User: What chemical problem does a nanobody face at this site on structural protein P5 from Photobacterium?

Target sequence: MNKNDAPRGIRNNNPLNIEFSTRNNWRGQVGSDGRFCIFQDDKFGFRAAARVLRSYQKRGINTIQSIVHTFAPSHENDSDHYANMVAKWSGYDKNKMLDVRNDDVAAKVIKAMARMEVGHKYTIGEVMEGVKLA

Starting nanobody: EVQLQASGGGLVQAGGSLRLSCAASRSISEFRFMGWYRQAPGKQRELVASILGSGSINYPDSVKGRFAISRDNAENTVYLQMNSLKPEDTAVYYCNTLDGTDLEFWGQGTQVTVSS

Co-folded model of the target and the binder:
Amino acid sequence: MNKNDAPRGIRNNNPLNIEFSTRNNWRGQVGSDGRFCIFQDDKFGFRAAARVLRSYQKRGINTIQSIVHTFAPSHENDSDHYANMVAKWSGYDKNKMLDVRNDDVAAKVIKAMARMEVGHKYTIGEVMEGVKLA
Amino acid sequence: EVQLQASGGGLVQAGGSLRLSCAASRSISEFRFMGWYRQAPGKQRELVASILGSGSINYPDSVKGRFAISRDNAENTVYLQMNSLKPEDTAVYYCNTLDGTDLEFWGQGTQVTVSS
């Protein structure tokens, strides 16, 4: 155990486990753990997630199904489960076309995705603090 | 870091076909998005074909049934097969990708001209 028992995304203030790249300098990014970004505060992790989802929307990736399969590509059954849980927890149908430029829509989806990523149920207010910065 | 080289454009008569290629300077196996955009004079750039890392493929209605996107991971290349070409398909075509860290890359444009 290299620190405490908290999930990696909680320890990194990176509730969506945004991957690190030397070509990316996210607002509030203070480092990486070798694979994932470390943020100064988790609101900056939520901000980064909102920016990612909006980039996806510009490319027509705007349903929970397509967002999840792009964001967390893995074995098809695992990504299907992830998308199903995000749909359940966000209250949006998995195949509904979403407008994530709307802060409320983005926050609901991101809140559900963060729950899948780190197992913690953030409040909509906590997520919105980051989404409004995007 | 990722360089995209688009090629295969040219002049073709209406009803003809062209195949565009977008060769990447590194492996495309972990790319999250691979797509083709076009821009005609006086118009905004528009998406005409995409393939996601999952393999999911999408086309707008204007080209559906005529255009086919594919990828060859061994060649690090994304293709756009364009059939039944029309004069309104005349545009500069660009490839665009998101890599495994959601970084965006654009290729140079390749001109497609469809004469009547």
């Amino acid at each position: 155990m290299n620190k405490n028992d908290a999930p990696r995304g909680i320890r990194n203030n990176n509730p969506l486990n945004i991957e690190f790249s030397t070509r990316n300098n996210w607002r509030g990014q203070v480092g990486s753990d070798g694979r994932f970004c470390i943020f100064q505060d988790d609101k900056f992790g939520f901000r980064a997630a909102a920016r990612v989802l909006r980039s996806y929307q510009k490319r027509g990736i705007n349903t929970i199904q397509s967002i999840v399969h792009t964001f967390a590509p893995s074995h098809e059954n695992d990504s299907d489960h992830y998308a199903n849980m995000v749909a359940k927890w966000s209250g949006y149908d998995k195949n509904k076309m979403l407008d994530v430029r709307n802060d409320d829509v983005a926050a609901k989806v991101i809140k559900a995705m963060a729950r899948m990523e780190v197992g913690h149920k953030y409040t909509i207010g906590e997520v919105m603090e980051g989404v409004k910065l995007a | 870091e990722v360089q995209l080289q688009a090629s295969g454009g040219g002049l073709v008569q209406a009803g003809g076909s062209l195949r565009l290629s977008c060769a990447a300077s590194r492996s495309i196996s972990e790319f999250r998005f691979m797509g083709w955009y076009r821009q005609a004079p006086g118009k905004q750039r528009e998406l005409v074909a995409s393939i996601l890392g999952s393999g999911s493929i999408n086309y707008p209605d204007s080209v559906k049934g005529r255009f086919a996107i594919s990828r060859d991971n061994a060649e690090n290349t994304v293709y756009l097969q364009m059939n039944s070409l029309k004069p309104e398909d005349t545009a500069v075509y660009y490839c665009n990708t998101l890599d495994g860290t959601d970084l965006e890359f654009w290729g140079q444009g390749t001109q497609v001209t469809v004469s009547s």

Reply: It has to cover hydrophobic side chains while satisfying the charges beside them. The target's Y56 and I61 lie near its positive R59, and a nearby loop carries both negative E19 and positive R23. The starting binder, our first template, meets R59 with F33, N96, L98 and E104, and pairs its own R32 with E19. All structures and outcomes here are computed predictions, with no binding measurements behind them.

User: Does F33L weaken binding?

Reply: Yes, it is predicted to, and severely. In the template, F33 of CDR1 lies against the target's R59 and I61. With leucine, the candidate has no reliable placement, so its contacts are unknown. A flat aromatic ring probably covers those side chains in a way that smaller, branched leucine cannot. F33 stays.

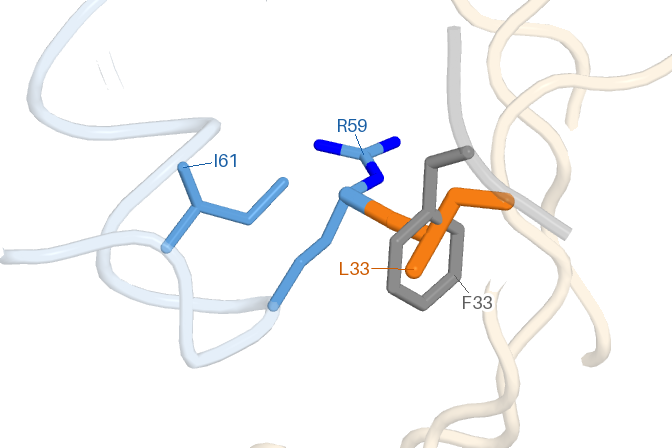
F33L beside target R59 and I61, with the old side chain gray, the new one orange and target residues blue. Here and below, any dashes link polar atoms that lie close in one sampled model; the discussion ignores those that don't recur across predictions.

User: State how N96D and G100Y together alter the interaction with the target.

Reply: The predicted interaction is diminished. In the template's CDR3, N96 hydrogen-bonds to target R59, while G100 only grazes target E19. Aspartate might seem a natural partner for arginine, but the candidate's pose is too uncertain to explain the loss or assign it to either mutation. Neither is kept.

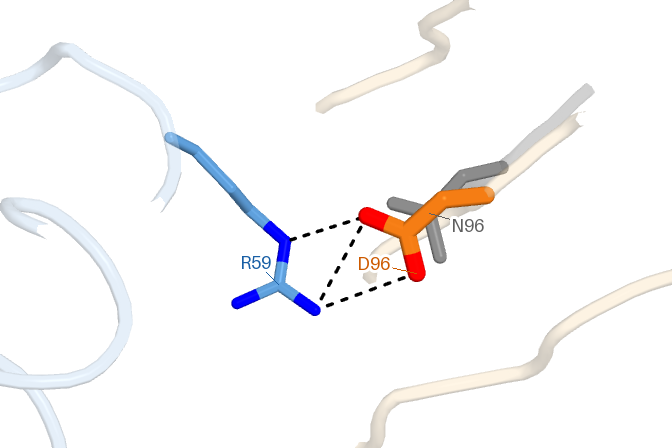
N96D beside target R59.

User: Real talk, are S54D and L98R bad news for binding?

Reply: Yes, predicted binding suffers badly, and both are dropped. S54 in CDR2 has no stable contact in this template, whereas L98 in CDR3 rests on target Y56 and R59. Putting a positive charge next to R59 is a plausible cause, though the candidate has no dependable pose and S54D may contribute.

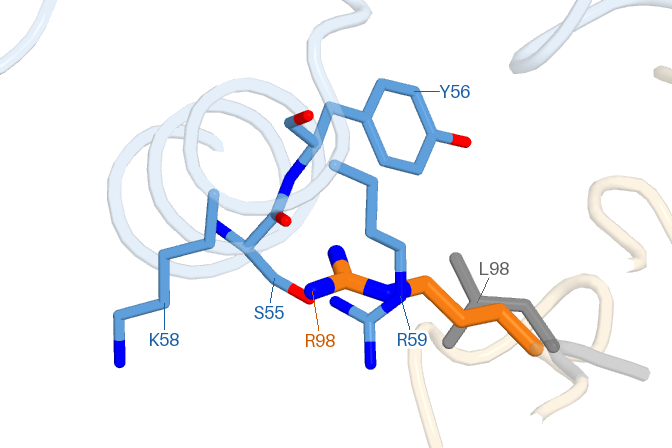
L98R laid onto the template's pose, with target S55, Y56, K58 and R59.

User: Is binding better after T101A, or not?

Reply: Better, yes, in the prediction. Threonine at this CDR3 position touches target S21, while alanine settles against target E19. CDR2 also engages further: binder L52 reaches target S66 and H69, and binder S54 forms a backbone-to-backbone hydrogen bond with H69. The smaller side chain may let the whole nanobody seat more closely. This candidate becomes the template.

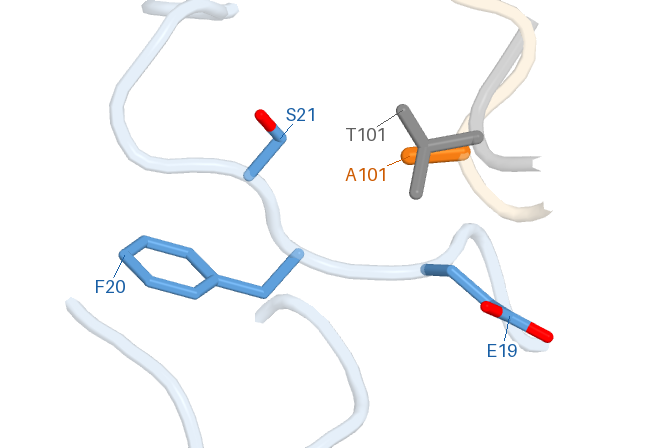
T101A with target E19, F20 and S21.

User: If L103V were the only difference from the template, would binding remain the same?

Reply: No, it is expected to increase. Leucine here in CDR3 contacts target R23 and N24, and valine keeps only R23, so the contacts alone do not explain the gain. A shorter side chain may simply fit more easily beside this target loop. L103V joins T101A in the template.

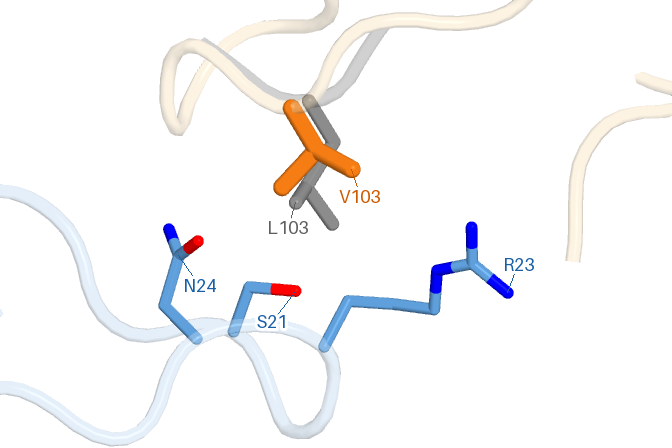
L103V with target S21, R23 and N24.

User: Does D102I weaken binding?

Reply: No, predicted binding looks essentially unaffected. D102 in CDR3 leans on target Y56 and hydrogen-bonds to it; isoleucine exchanges that for hydrophobic contact with target V52. The pose shifts too. Among other changes, binder R32 loses its salt bridge to target E19 but gains a hydrogen bond to the backbone of target T70. Gains and losses appear to cancel, and the template keeps D102.

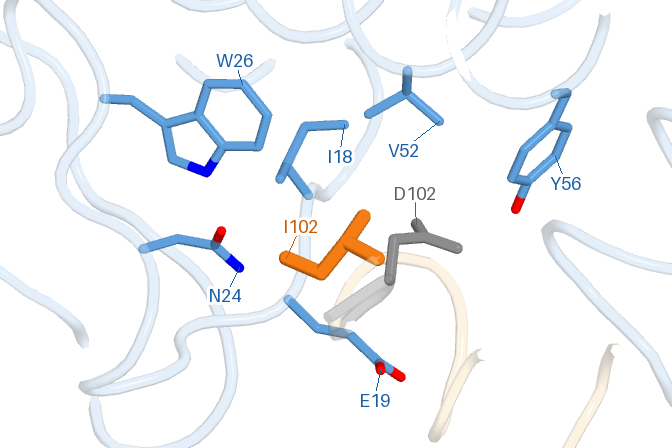
D102I with target residues including E19, N24, V52 and Y56.

User: State how V103Y alters the interaction.

Reply: The modelled interaction is greatly diminished. Valine sits against target R23, but tyrosine meets target S21 instead, and the binder shifts. Its R32 and framework L47 pick up contacts, while its S54 loses both packing and hydrogen bonds with target H69. Since valine also outperforms leucine, this position seems to prefer a compact side chain. V103 stays.

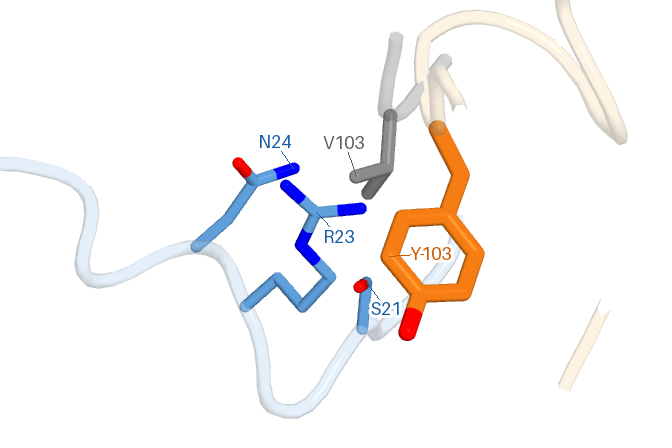
V103Y with target S21, R23 and N24.

User: Real talk, are S56F and A101R bad news?

Reply: Yes, computed binding falls sharply. In CDR2, F56 lies against target H69, which serine only brushes. In CDR3, A101 touches target E19 and hydrogen-bonds through its backbone to target N24; arginine instead contacts target F20 and S21, bonding to the F20 backbone. Elsewhere, binder R32 loses its bond to the target's F71 backbone, and binder L52 leaves target I61. Bulk at 101 may unseat the binder, but the two mutations cannot be separated. Neither is kept.

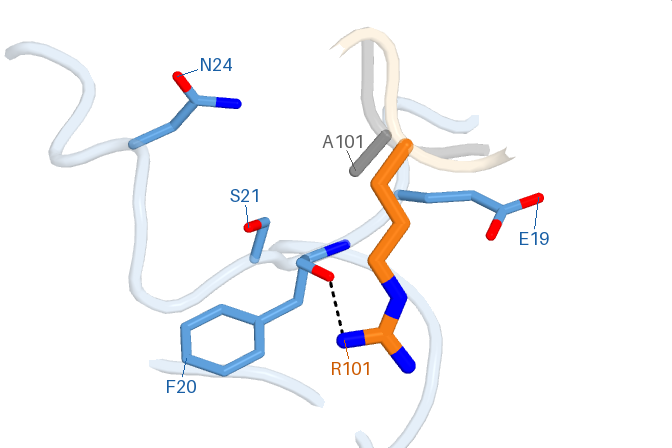
A101R with target E19, F20, S21 and N24.

User: Is binding better after S56R, L98R, A101P and V103R, or not?

Reply: Not. It is predicted to be far worse, with no trustworthy pose, so the template stands. The new arginines replace residues near target H69, R59 and R23, respectively, and could be repelled by the latter two. Proline also restricts the backbone where binder A101 bonds to target N24. Any of these could contribute.

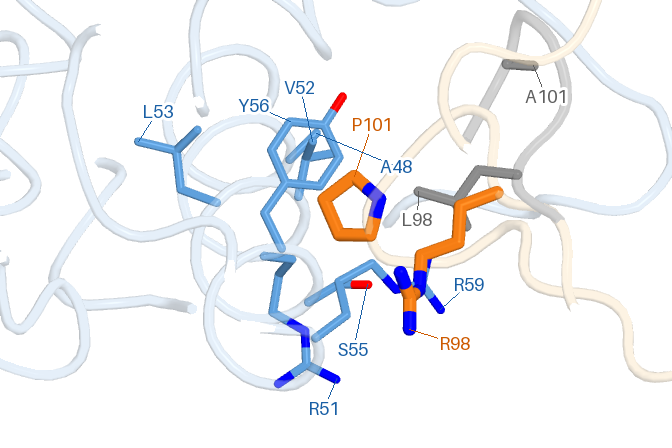
A101P and L98R laid onto the template's pose, with target residues including V52, S55, Y56 and R59.

User: If L98F were the only difference from the template, would binding remain the same?

Reply: Yes, it is predicted to stay about the same. Phenylalanine keeps leucine's contacts with target Y56 and R59 and extends to I61 and T70. However, binder S54 loses its hydrogen bonds to target H69, and binder D102 its bond to Y56. The wider packing seems to be paid for in polar contacts. L98 stays.

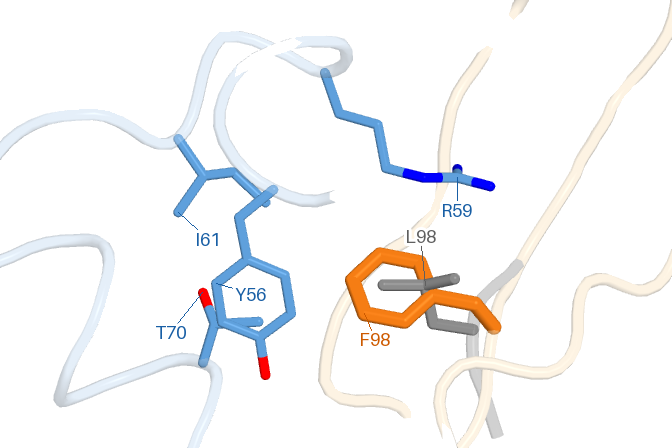
L98F with target Y56, R59, I61 and T70.

User: Do L52F, S56Q, A101V and E104R together weaken binding?

Reply: Yes, they do, by a large predicted margin, and the candidate cannot be placed with confidence. E104 in CDR3 forms a salt bridge with target R59, so reversing its charge is an obvious suspect. Yet the other mutations add bulk near target I61, H69 and E19, and may share the blame. All are discarded.

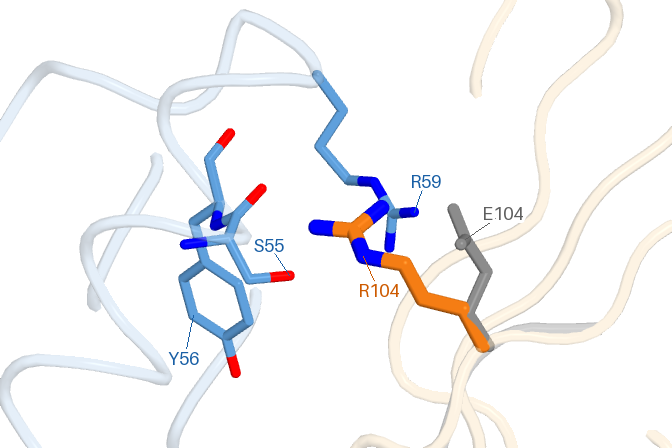
E104R laid onto the template's pose, with target S55, Y56 and R59.

User: State how L52S alters the interaction.

Reply: It is diminished in the prediction. L52 in CDR2 spans target I61, S66 and H69, whereas serine reaches only H69. Binder S56 moves against H69, but binder S54 loses its backbone bond there. A small polar residue probably leaves the hydrophobic I61 poorly covered. The template keeps leucine.

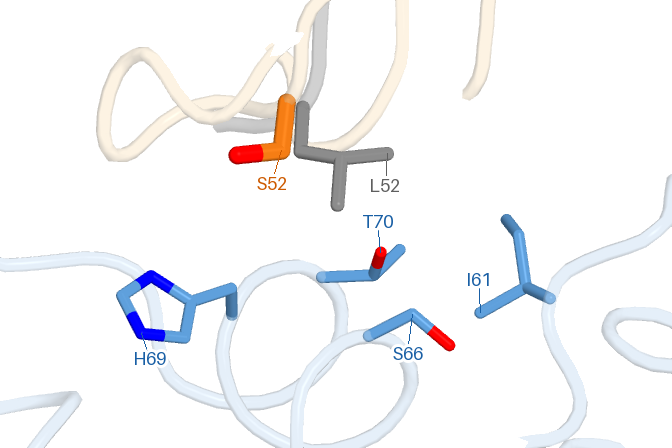
L52S with target I61, S66, H69 and T70.

User: Real talk, is G53Q bad news for binding?

Reply: Yes, modelled binding suffers. G53 in CDR2 only skims target H69 and P73. Glutamine makes firmer contact with P73, but binder S54 loses its hydrogen bonds to H69, and binder L52 loses target S66. The added side chain seems to displace its neighbours for little return, and it is not kept.

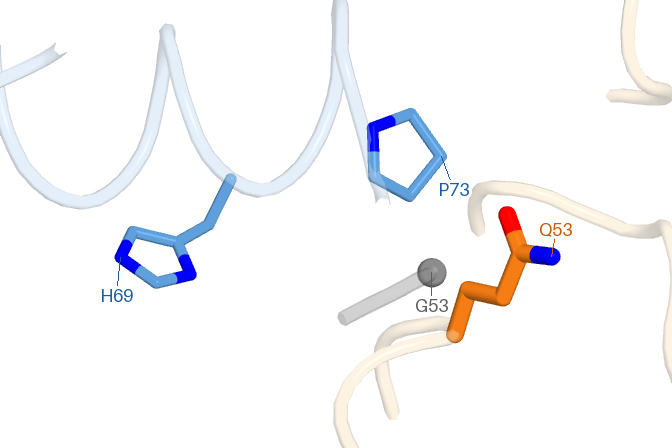
G53Q with target H69 and P73.

User: Is binding better after L52I and D102H, or not?

Reply: Better, yes, as computed. In CDR2, isoleucine retains target I61 and H69 while giving up S66. In CDR3, histidine preserves aspartate's packing and hydrogen bond with target Y56 and adds target V52 and F71. Its ring may combine the polar contact of D102 with the hydrophobic reach seen for I102, although neither mutation appears alone. Both enter the template.

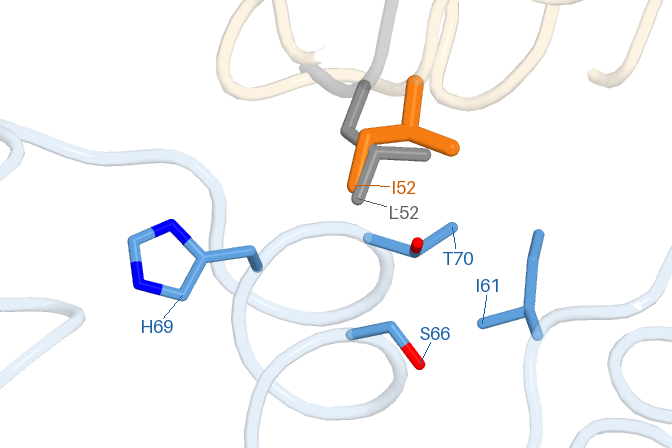
L52I with target I61, S66, H69 and T70.

User: If E30D, G53R, N58S and G100L were the only differences from the template, would binding remain the same?

Reply: No, it is predicted to increase. Unlike glycine, R53 lies along target T70 and A72 and hydrogen-bonds to the backbone of F71 and A72. Binder R32 gains a bond to the T70 backbone, and framework L47 meets target R59. Binder positions 30 in CDR1 and 58 in CDR2 make no lasting contact before or after, and position 100 still only grazes target E19. Arginine may reach backbone carbonyls that glutamine misses, but it cannot take sole credit. All four are carried forward.

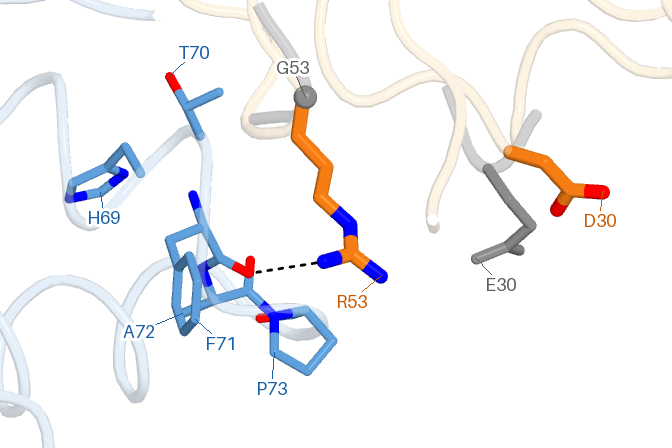
G53R and E30D, with target H69, T70, F71, A72 and P73.

User: Which design comes out best overall?

Reply: That candidate, carrying E30D, L52I, G53R, N58S, G100L, T101A, D102H and L103V. It is predicted to bind far better than the starting nanobody, with a confidently modelled interface.

Final sequence: EVQLQASGGGLVQAGGSLRLSCAASRSISDFRFMGWYRQAPGKQRELVASIIRSGSISYPDSVKGRFAISRDNAENTVYLQMNSLKPEDTAVYYCNTLDLAHVEFWGQGTQVTVSS

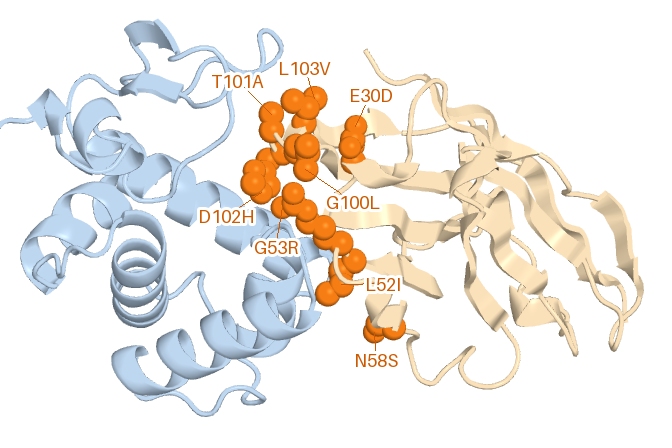
The final complex, with the target pale blue, the binder pale orange and side chains that differ from the start as orange spheres.

User: What does this target want from a binder?

Reply: The predictions favor surrounding target R59 and its hydrophobic neighbours with an aromatic ring at binder position 33, leucine or phenylalanine at 98, and a negative charge at 104. They favor leucine or isoleucine at 52 to cover target I61, with binder S54 holding the backbone of target H69. Beside the target loop from E19 to N24, compact residues do best: alanine at 101 and valine at 103.

The favored design also has H102 packing and hydrogen-bonding at target Y56, and R32 and R53 bonding to the target backbone around F71, though none of these is assessed in isolation.

The predictions argue against replacing the ring at 33 with leucine, shrinking 52 to serine, or placing glutamine at 53 or tyrosine at 103. Arginine at 98, 101, 103 or 104 also looks risky, with the caveat that each appears only alongside other mutations.